# Shaping a Minibinder Against a Bacterial DUF1330 Protein

A lysine projected from a helix in the middle of the binding site, offering both a positive charge and a long nonpolar stem. It belonged to the target, a bacterial DUF1330 domain-containing protein, whose site combined this largely polar helix with more hydrophobic strands.

Target sequence: MLFLYIENVNNLNMKKGYWNGQVFEIKNEEKWNNYLSKYTEIAKKHLENNTGNFVPIFAGQPMGKIQGANLMFAALVEFNSLQEALDCFKGEEYQSAFAELGENPEEAVIRNLSIFEGG

Starting 92-residue minibinder: HRMLERLAALLESMRERVEERKEEIEEDEDLDEEEKEKKIERIDRAFRTMKNAFEAFLIFRERYGDTRPEKAEAYARFVYSIMQRQYNYVER

Folding the sequences together gives this model.
Amino acid sequence: MLFLYIENVNNLNMKKGYWNGQVFEIKNEEKWNNYLSKYTEIAKKHLENNTGNFVPIFAGQPMGKIQGANLMFAALVEFNSLQEALDCFKGEEYQSAFAELGENPEEAVIRNLSIFEGG
Amino acid sequence: HRMLERLAALLESMRERVEERKEEIEEDEDLDEEEKEKKIERIDRAFRTMKNAFEAFLIFRERYGDTRPEKAEAYARFVYSIMQRQYNYVER
């Protein structure tokens, strides 16, 4: 009884976390490539281990511009929870990758990176 | 199928180009040892990035390719753009 109740409550309260990335311009290719090298290792590790985190549920390039800034590409990455998404962002592995963009990341890449809880 | 063949061909092309670039760098008499080491590190990093992106796509495709084929196709095109950018970076 209690085990089934706990399991059902956990299932009802499991909302996913998301990273939404939109890249508009790469200004420093070397810094971006250093970041991407570390990022792709993190992402591959999560997929290999089937952790449920770092799952690219959307990634792609626009077919063309309808309105607004010229988007190079965007990605939506899923995590088991908002807390898992936050923990990954704050974690040592991702912060090591993020540091590759330098003290002023906007000098390396013009992008939006946002973290959301889904519904 | 067709995108997967393109990705694999690009990775093989990159492997060959990386070996050529390393030889060119090692034989360049205008570069000191520190400059050679830095250039080789750039090239190895670019190849590793390309390989990681390709392998992540293979895992994604195996797991989701049958149930979400349109997402696998979009991801393959995205991975191709990453890989092409790394190839062009090594050419510099």

All structures and binding effects described here came from computational prediction, with no measurement at the bench. The binder met the site, including that lysine, target Lys44, through its second and third helices. Swaps always refer to the binder, and each design was built on the current lead, the best sequence up to that point.

## 1. Positions 52, 55 and 81

The swaps p.Asn52Asp, p.Glu55Asp and p.Ser81Ala reduced predicted binding relative to the starting design. In helix 2, binder Asn52 had rested against target Thr40, Glu41 and Lys44, hydrogen bonding to the lysine. Both new aspartates formed salt bridges with that lysine, but Asp52 lost its other partners, perhaps repelled by target Glu41. In helix 3, Ala81 gave up a faint contact with target Gln61.

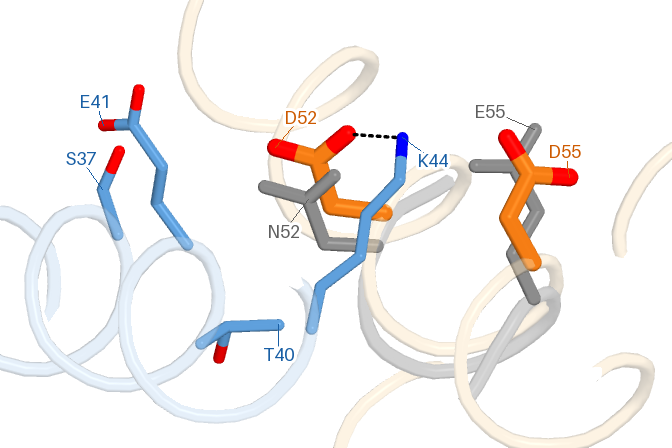
The swaps p.Asn52Asp and p.Glu55Asp, with old side chains in gray, new ones in orange, and target Ser37, Thr40, Glu41 and Lys44 in blue. Here and below, any dashes link polar atoms that lie close in one sampled model; only those that persist from model to model count as bonds in the text.

## 2. Positions 52, 60 and 89

Combining p.Asn52Tyr, p.Phe60Gln and p.Tyr89Met gave a design far inferior by the score. No reliable binding arrangement emerged. Tyrosine may have crowded the space beside target Lys44, while glutamine replaced a ring that had lain against target Pro56, and methionine another beside target Glu30 and Asn33.

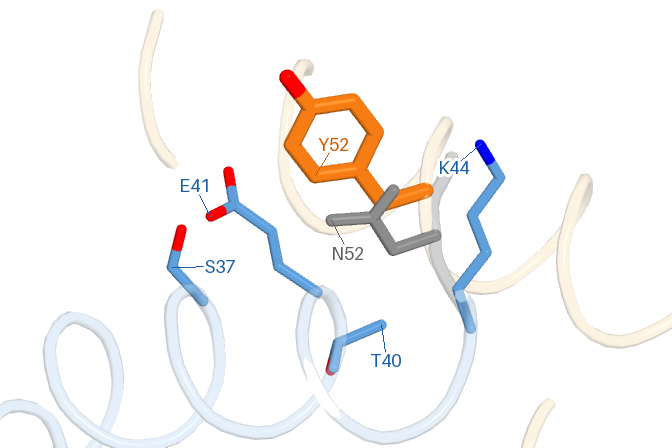
The swap p.Asn52Tyr beside target Ser37, Thr40, Glu41 and Lys44.

## 3. Positions 63, 78 and 86

With p.Arg63Val, p.Phe78Leu and p.Gln86Phe, predicted affinity was much lower, and the binder's placement was uncertain. Binder Arg63 had hydrogen bonded to the backbone of target Leu47, and binder Gln86 to target Asn33, bonds that neither new side chain could supply. Binder Phe78 had covered target Ala59, Gly60 and Phe73. The three effects could not be separated.

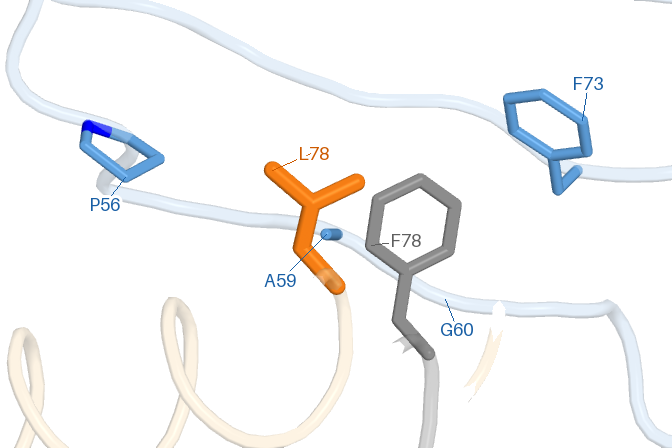
The swap p.Phe78Leu with target Pro56, Ala59, Gly60 and Phe73.

## 4. Position 71

The single swap p.Lys71Ala came out ahead in the prediction and became the current lead. Both residues, in helix 3, only grazed target Ile57. Elsewhere, binder Phe60 gained contact with target Leu47 and Val55, and binder Arg68 paired with target Glu78, although binder Arg48 lost its salt bridge to target Glu41. Removing a long, charged side chain may have let this region settle against the strands.

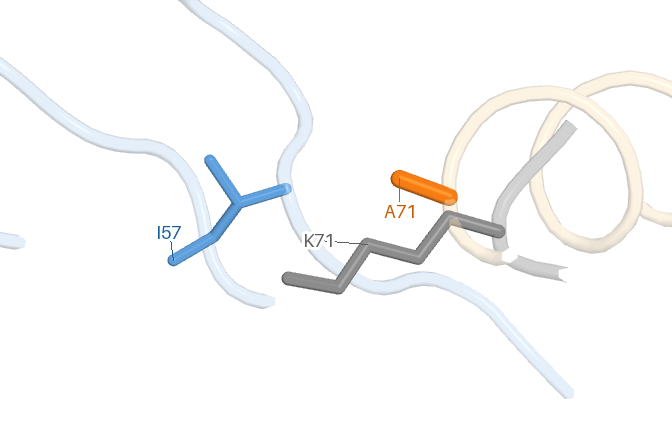
The swap p.Lys71Ala next to target Ile57.

## 5. Positions 59, 63 and 75

Together, p.Ile59Met, p.Arg63Ile and p.Tyr75Asp were predicted to destabilize the complex severely, and no dependable structure resulted. In the current lead, binder Ile59 touched target Leu47 and Glu48, binder Arg63 hydrogen bonded to target Leu47 and Asn50, and binder Tyr75 covered target Pro56. Losing those hydrogen bonds or putting a charge against proline were plausible causes.

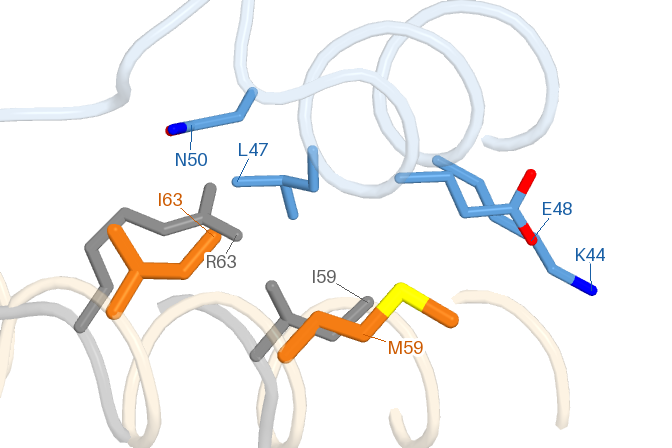
The swaps p.Ile59Met and p.Arg63Ile near target Lys44, Leu47, Glu48 and Asn50.

## 6. Positions 45 and 74

Predicted binding was improved by p.Arg45Ile and p.Ala74Ser, and both were carried forward. In helix 2, Ile45 still leaned on target Asn34, though without arginine's hydrogen bond or its contact with target Ser37. In helix 3, Ser74 turned a marginal contact into a hydrogen bond with the backbone of target Ala59. A small hydroxyl group suits an exposed strand backbone, but either swap could have supplied the gain.

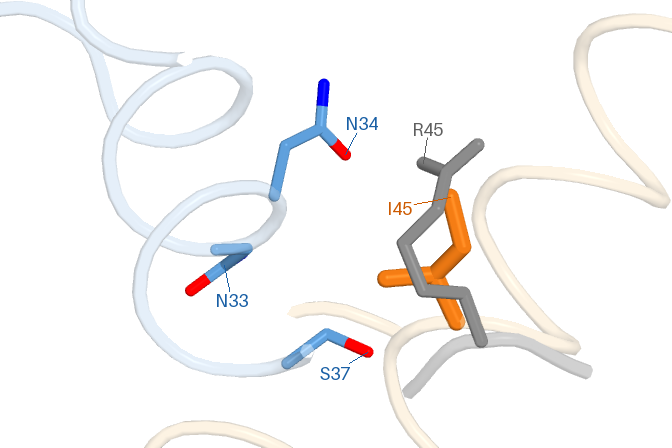
The swap p.Arg45Ile with target Asn33, Asn34 and Ser37.

## 7. Positions 56, 68 and 78

The design carrying p.Ala56Met, p.Arg68Lys and p.Phe78Leu was about level with the current lead by the score and was set aside. Binder Ala56 had touched only target Lys44, whereas methionine also reached target Thr40, Ala43 and Leu47. Binder Leu78 stayed on target Ala59 and Phe73, but Lys68, in the binder's loop, lost the salt bridge to target Glu78. Gains and losses may have cancelled.

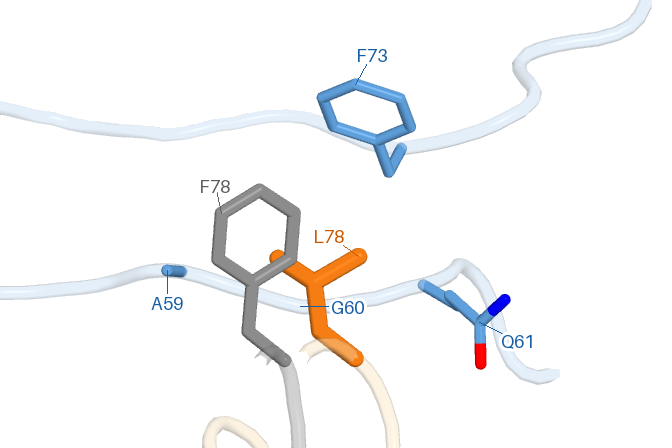
The swap p.Phe78Leu facing target Ala59, Gly60, Gln61 and Phe73.

## 8. Positions 71 and 74

The pair p.Ala71Asp and p.Ser74Thr came out behind in the prediction. Binder Ala71 had by now settled against target Ile57, which aspartate scarcely reached, and Thr74 lacked serine's hydrogen bond to target Ala59. A charge beside a hydrophobic residue, an added methyl group near the strand, or both, probably spoiled the fit.

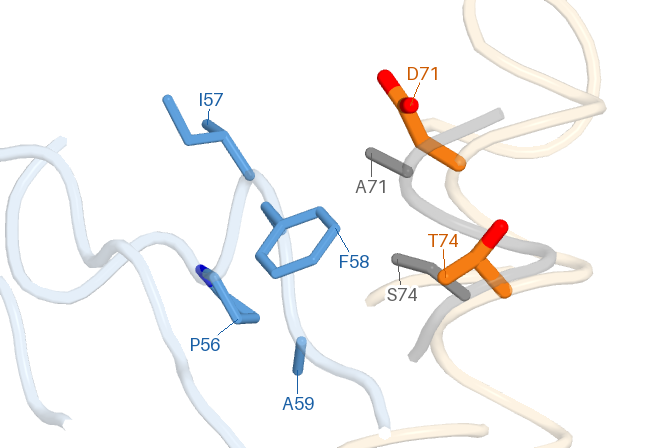
The swaps p.Ser74Thr and p.Ala71Asp along target Pro56, Ile57, Phe58 and Ala59.

## 9. Position 72

After p.Ala72Thr, predicted binding was essentially unchanged, and the current lead stood. Neither residue at this helix 3 position made lasting contact with the target.

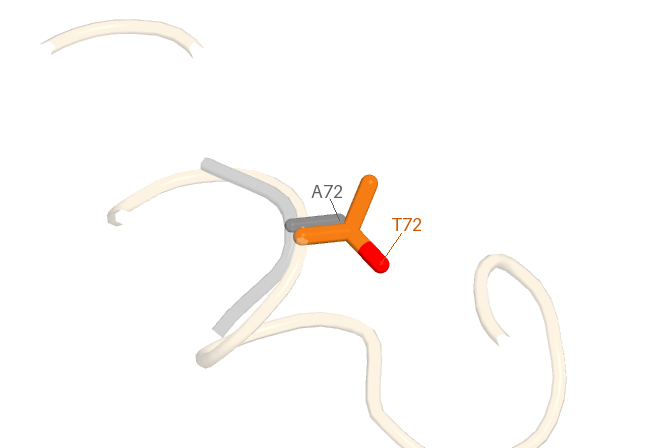
The swap p.Ala72Thr, with no target residue near enough to draw.

## 10. Position 81

The swap p.Ser81Thr made little difference to predicted affinity and was not kept. Both serine and threonine merely brushed target Gln61, so the extra methyl group apparently found nothing to grip.

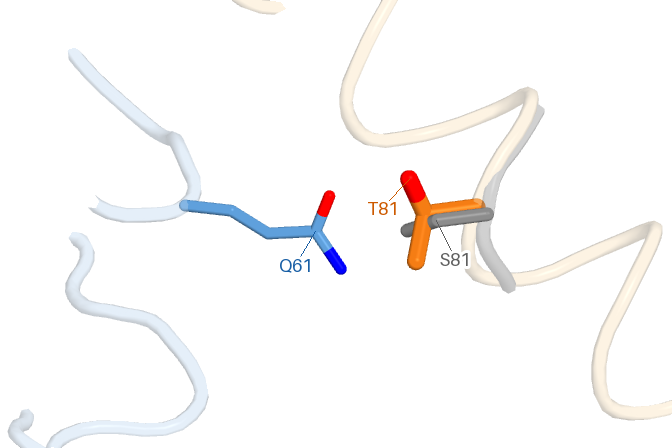
The swap p.Ser81Thr beside target Gln61.

## 11. Position 48

Introducing p.Arg48Tyr produced a near tie in the prediction, so arginine stayed. It had only skimmed target Ser37 and Glu41 from helix 2, whereas tyrosine hydrogen bonded to the glutamate. Such a bond competes with water and may therefore have added little.

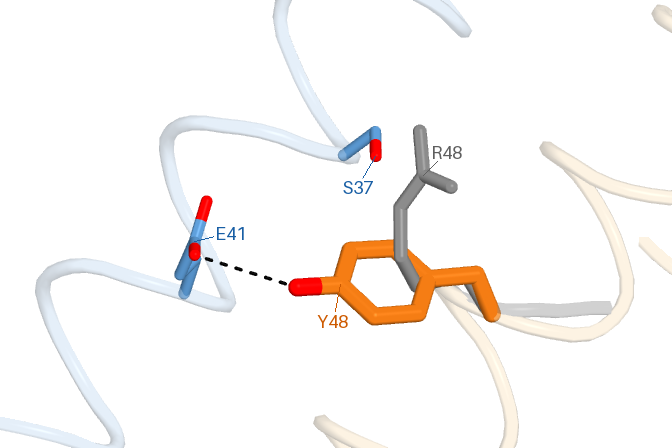
The swap p.Arg48Tyr with target Ser37 and Glu41.

## 12. Positions 89 and 92

The swaps p.Tyr89Lys and p.Arg92Lys sharply lowered predicted affinity. At the binder's C-terminal end, Tyr89 had lain against target Glu29 and Asn33, and Arg92 had formed a salt bridge with that glutamate. Lys89 retained only the asparagine contact, and Lys92 found no stable partner. Positive charge alone seemed unable to replace the ring and the guanidinium group.

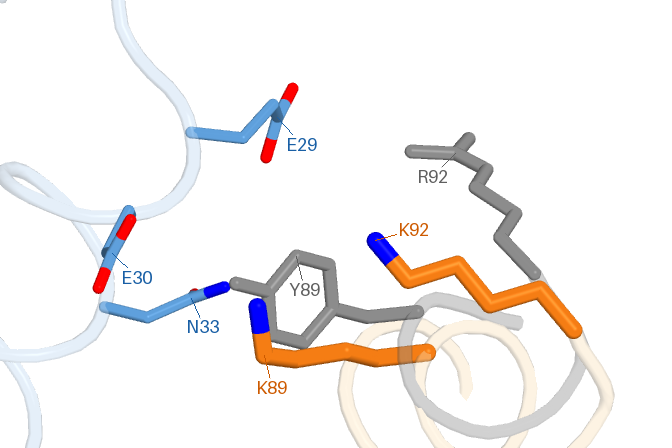
The swaps p.Tyr89Lys and p.Arg92Lys near target Glu29, Glu30 and Asn33.

## 13. Positions 49 and 71

A design with p.Thr49His and p.Ala71Met fell far behind in the prediction. Binder Thr49 had sat against target Leu36 and Ser37. Histidine gained hydrogen bonds to target Ser37 and the backbone of target Asn33 but left the leucine, while binder Met71 still touched target Ile57. Other contacts with target Glu29, Glu30 and Thr40 disappeared, suggesting that added bulk had shifted the binder.

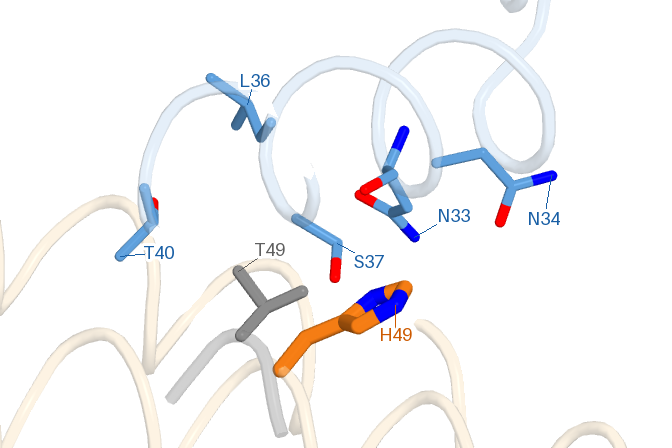
The swap p.Thr49His among target Asn33, Asn34, Leu36, Ser37 and Thr40.

## 14. Positions 42, 49 and 82

The combination of p.Arg42Gln, p.Thr49Val and p.Ile82Leu was predicted to stabilize the complex and became the current lead. Binder Gln42 exchanged a salt bridge with target Glu30 for a hydrogen bond to target Asn34. Binder Val49 kept threonine's shape and contacts, perhaps matching target Leu36 better without the hydroxyl. Leu82 had no persistent target contact, although neighboring binder Ser81 gained a hydrogen bond to target Gln61. No single swap could be credited.

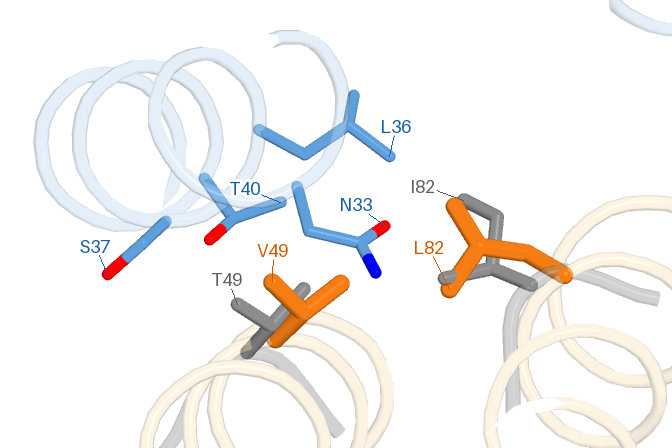
The swaps p.Thr49Val and p.Ile82Leu with target Asn33, Leu36, Ser37 and Thr40.

## 15. Positions 19 and 77

Predicted binding held roughly steady with p.Glu19Ala and p.Arg77Ala, and neither was retained. These positions, in helices 1 and 3, had no regular target partner before or after.

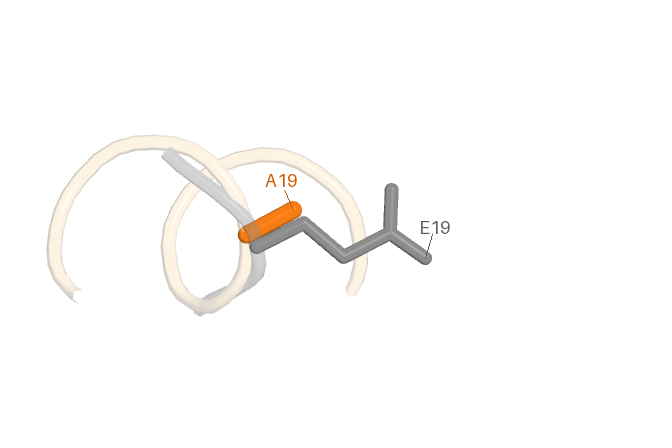
The swap p.Glu19Ala, with no target residue within drawing range.

## 16. Position 86

The swap p.Gln86Met was about equal to the current lead by the score and was not adopted. Methionine lay against target Asn33 where glutamine had hydrogen bonded, and binder Arg85 lost contact with target Ile26. Packing appeared to substitute adequately for the polar bond.

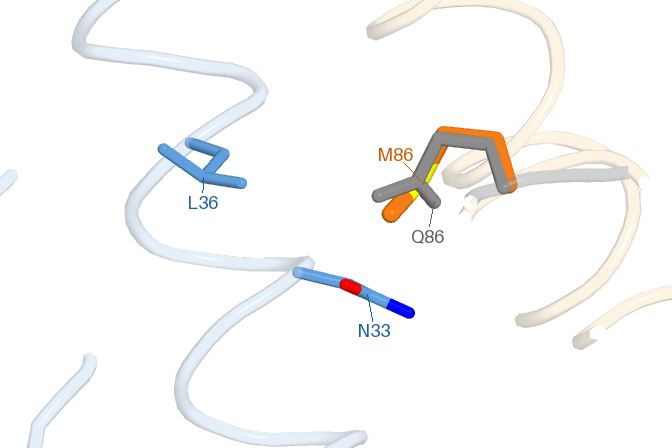
The swap p.Gln86Met beside target Asn33 and Leu36.

## The resulting binder

Design 14 was the best overall, far superior to the start by the score, with a confidently predicted interface. It carried p.Arg42Gln, p.Arg45Ile, p.Thr49Val, p.Lys71Ala, p.Ala74Ser and p.Ile82Leu.

Final sequence: HRMLERLAALLESMRERVEERKEEIEEDEDLDEEEKEKKIEQIDIAFRVMKNAFEAFLIFRERYGDTRPEAAESYARFVYSLMQRQYNYVER

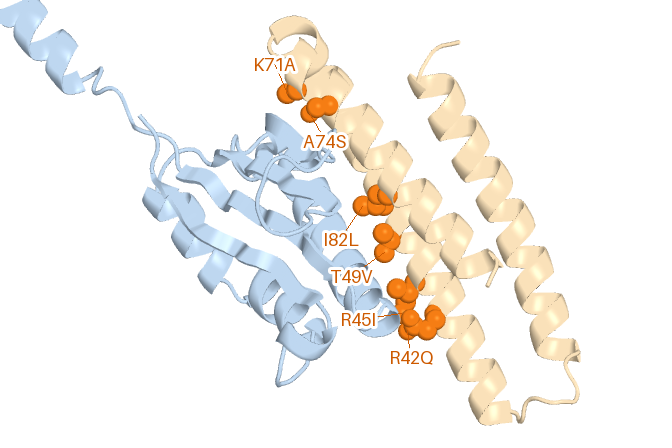
The final complex, with the target in pale blue, the binder in pale orange, and side chains that differ from the start as orange spheres.

## What this target wants from a binder

Along the target helix, the predictions favored neutral amides at binder positions 42 and 52 and branched nonpolar residues at 45 and 49. Binder Glu55 paired with target Lys44, while binder Ile59 and Arg63 held target Leu47 and Glu48. At the other end, binder Tyr89 and Arg92 engaged target Glu29.

Against the strands, the predictions favored small residues: alanine at binder position 71 beside target Ile57, and serine at 74 for the backbone of target Ala59. The binder's aromatic Phe60, Tyr75 and Phe78 covered the hydrophobic surface, although leucine at 78 was tolerated in one combination. The swaps tested at binder positions 19, 48, 72 and 77 mattered little.

The predictions disfavored designs with added bulk at binder positions 49 or 52, charge at 52, 71 or 75, lysines at 89 and 92, or no arginine at 63. Most of these preferences were inferred from grouped swaps, and only the benefit of Ala71 was shown in isolation.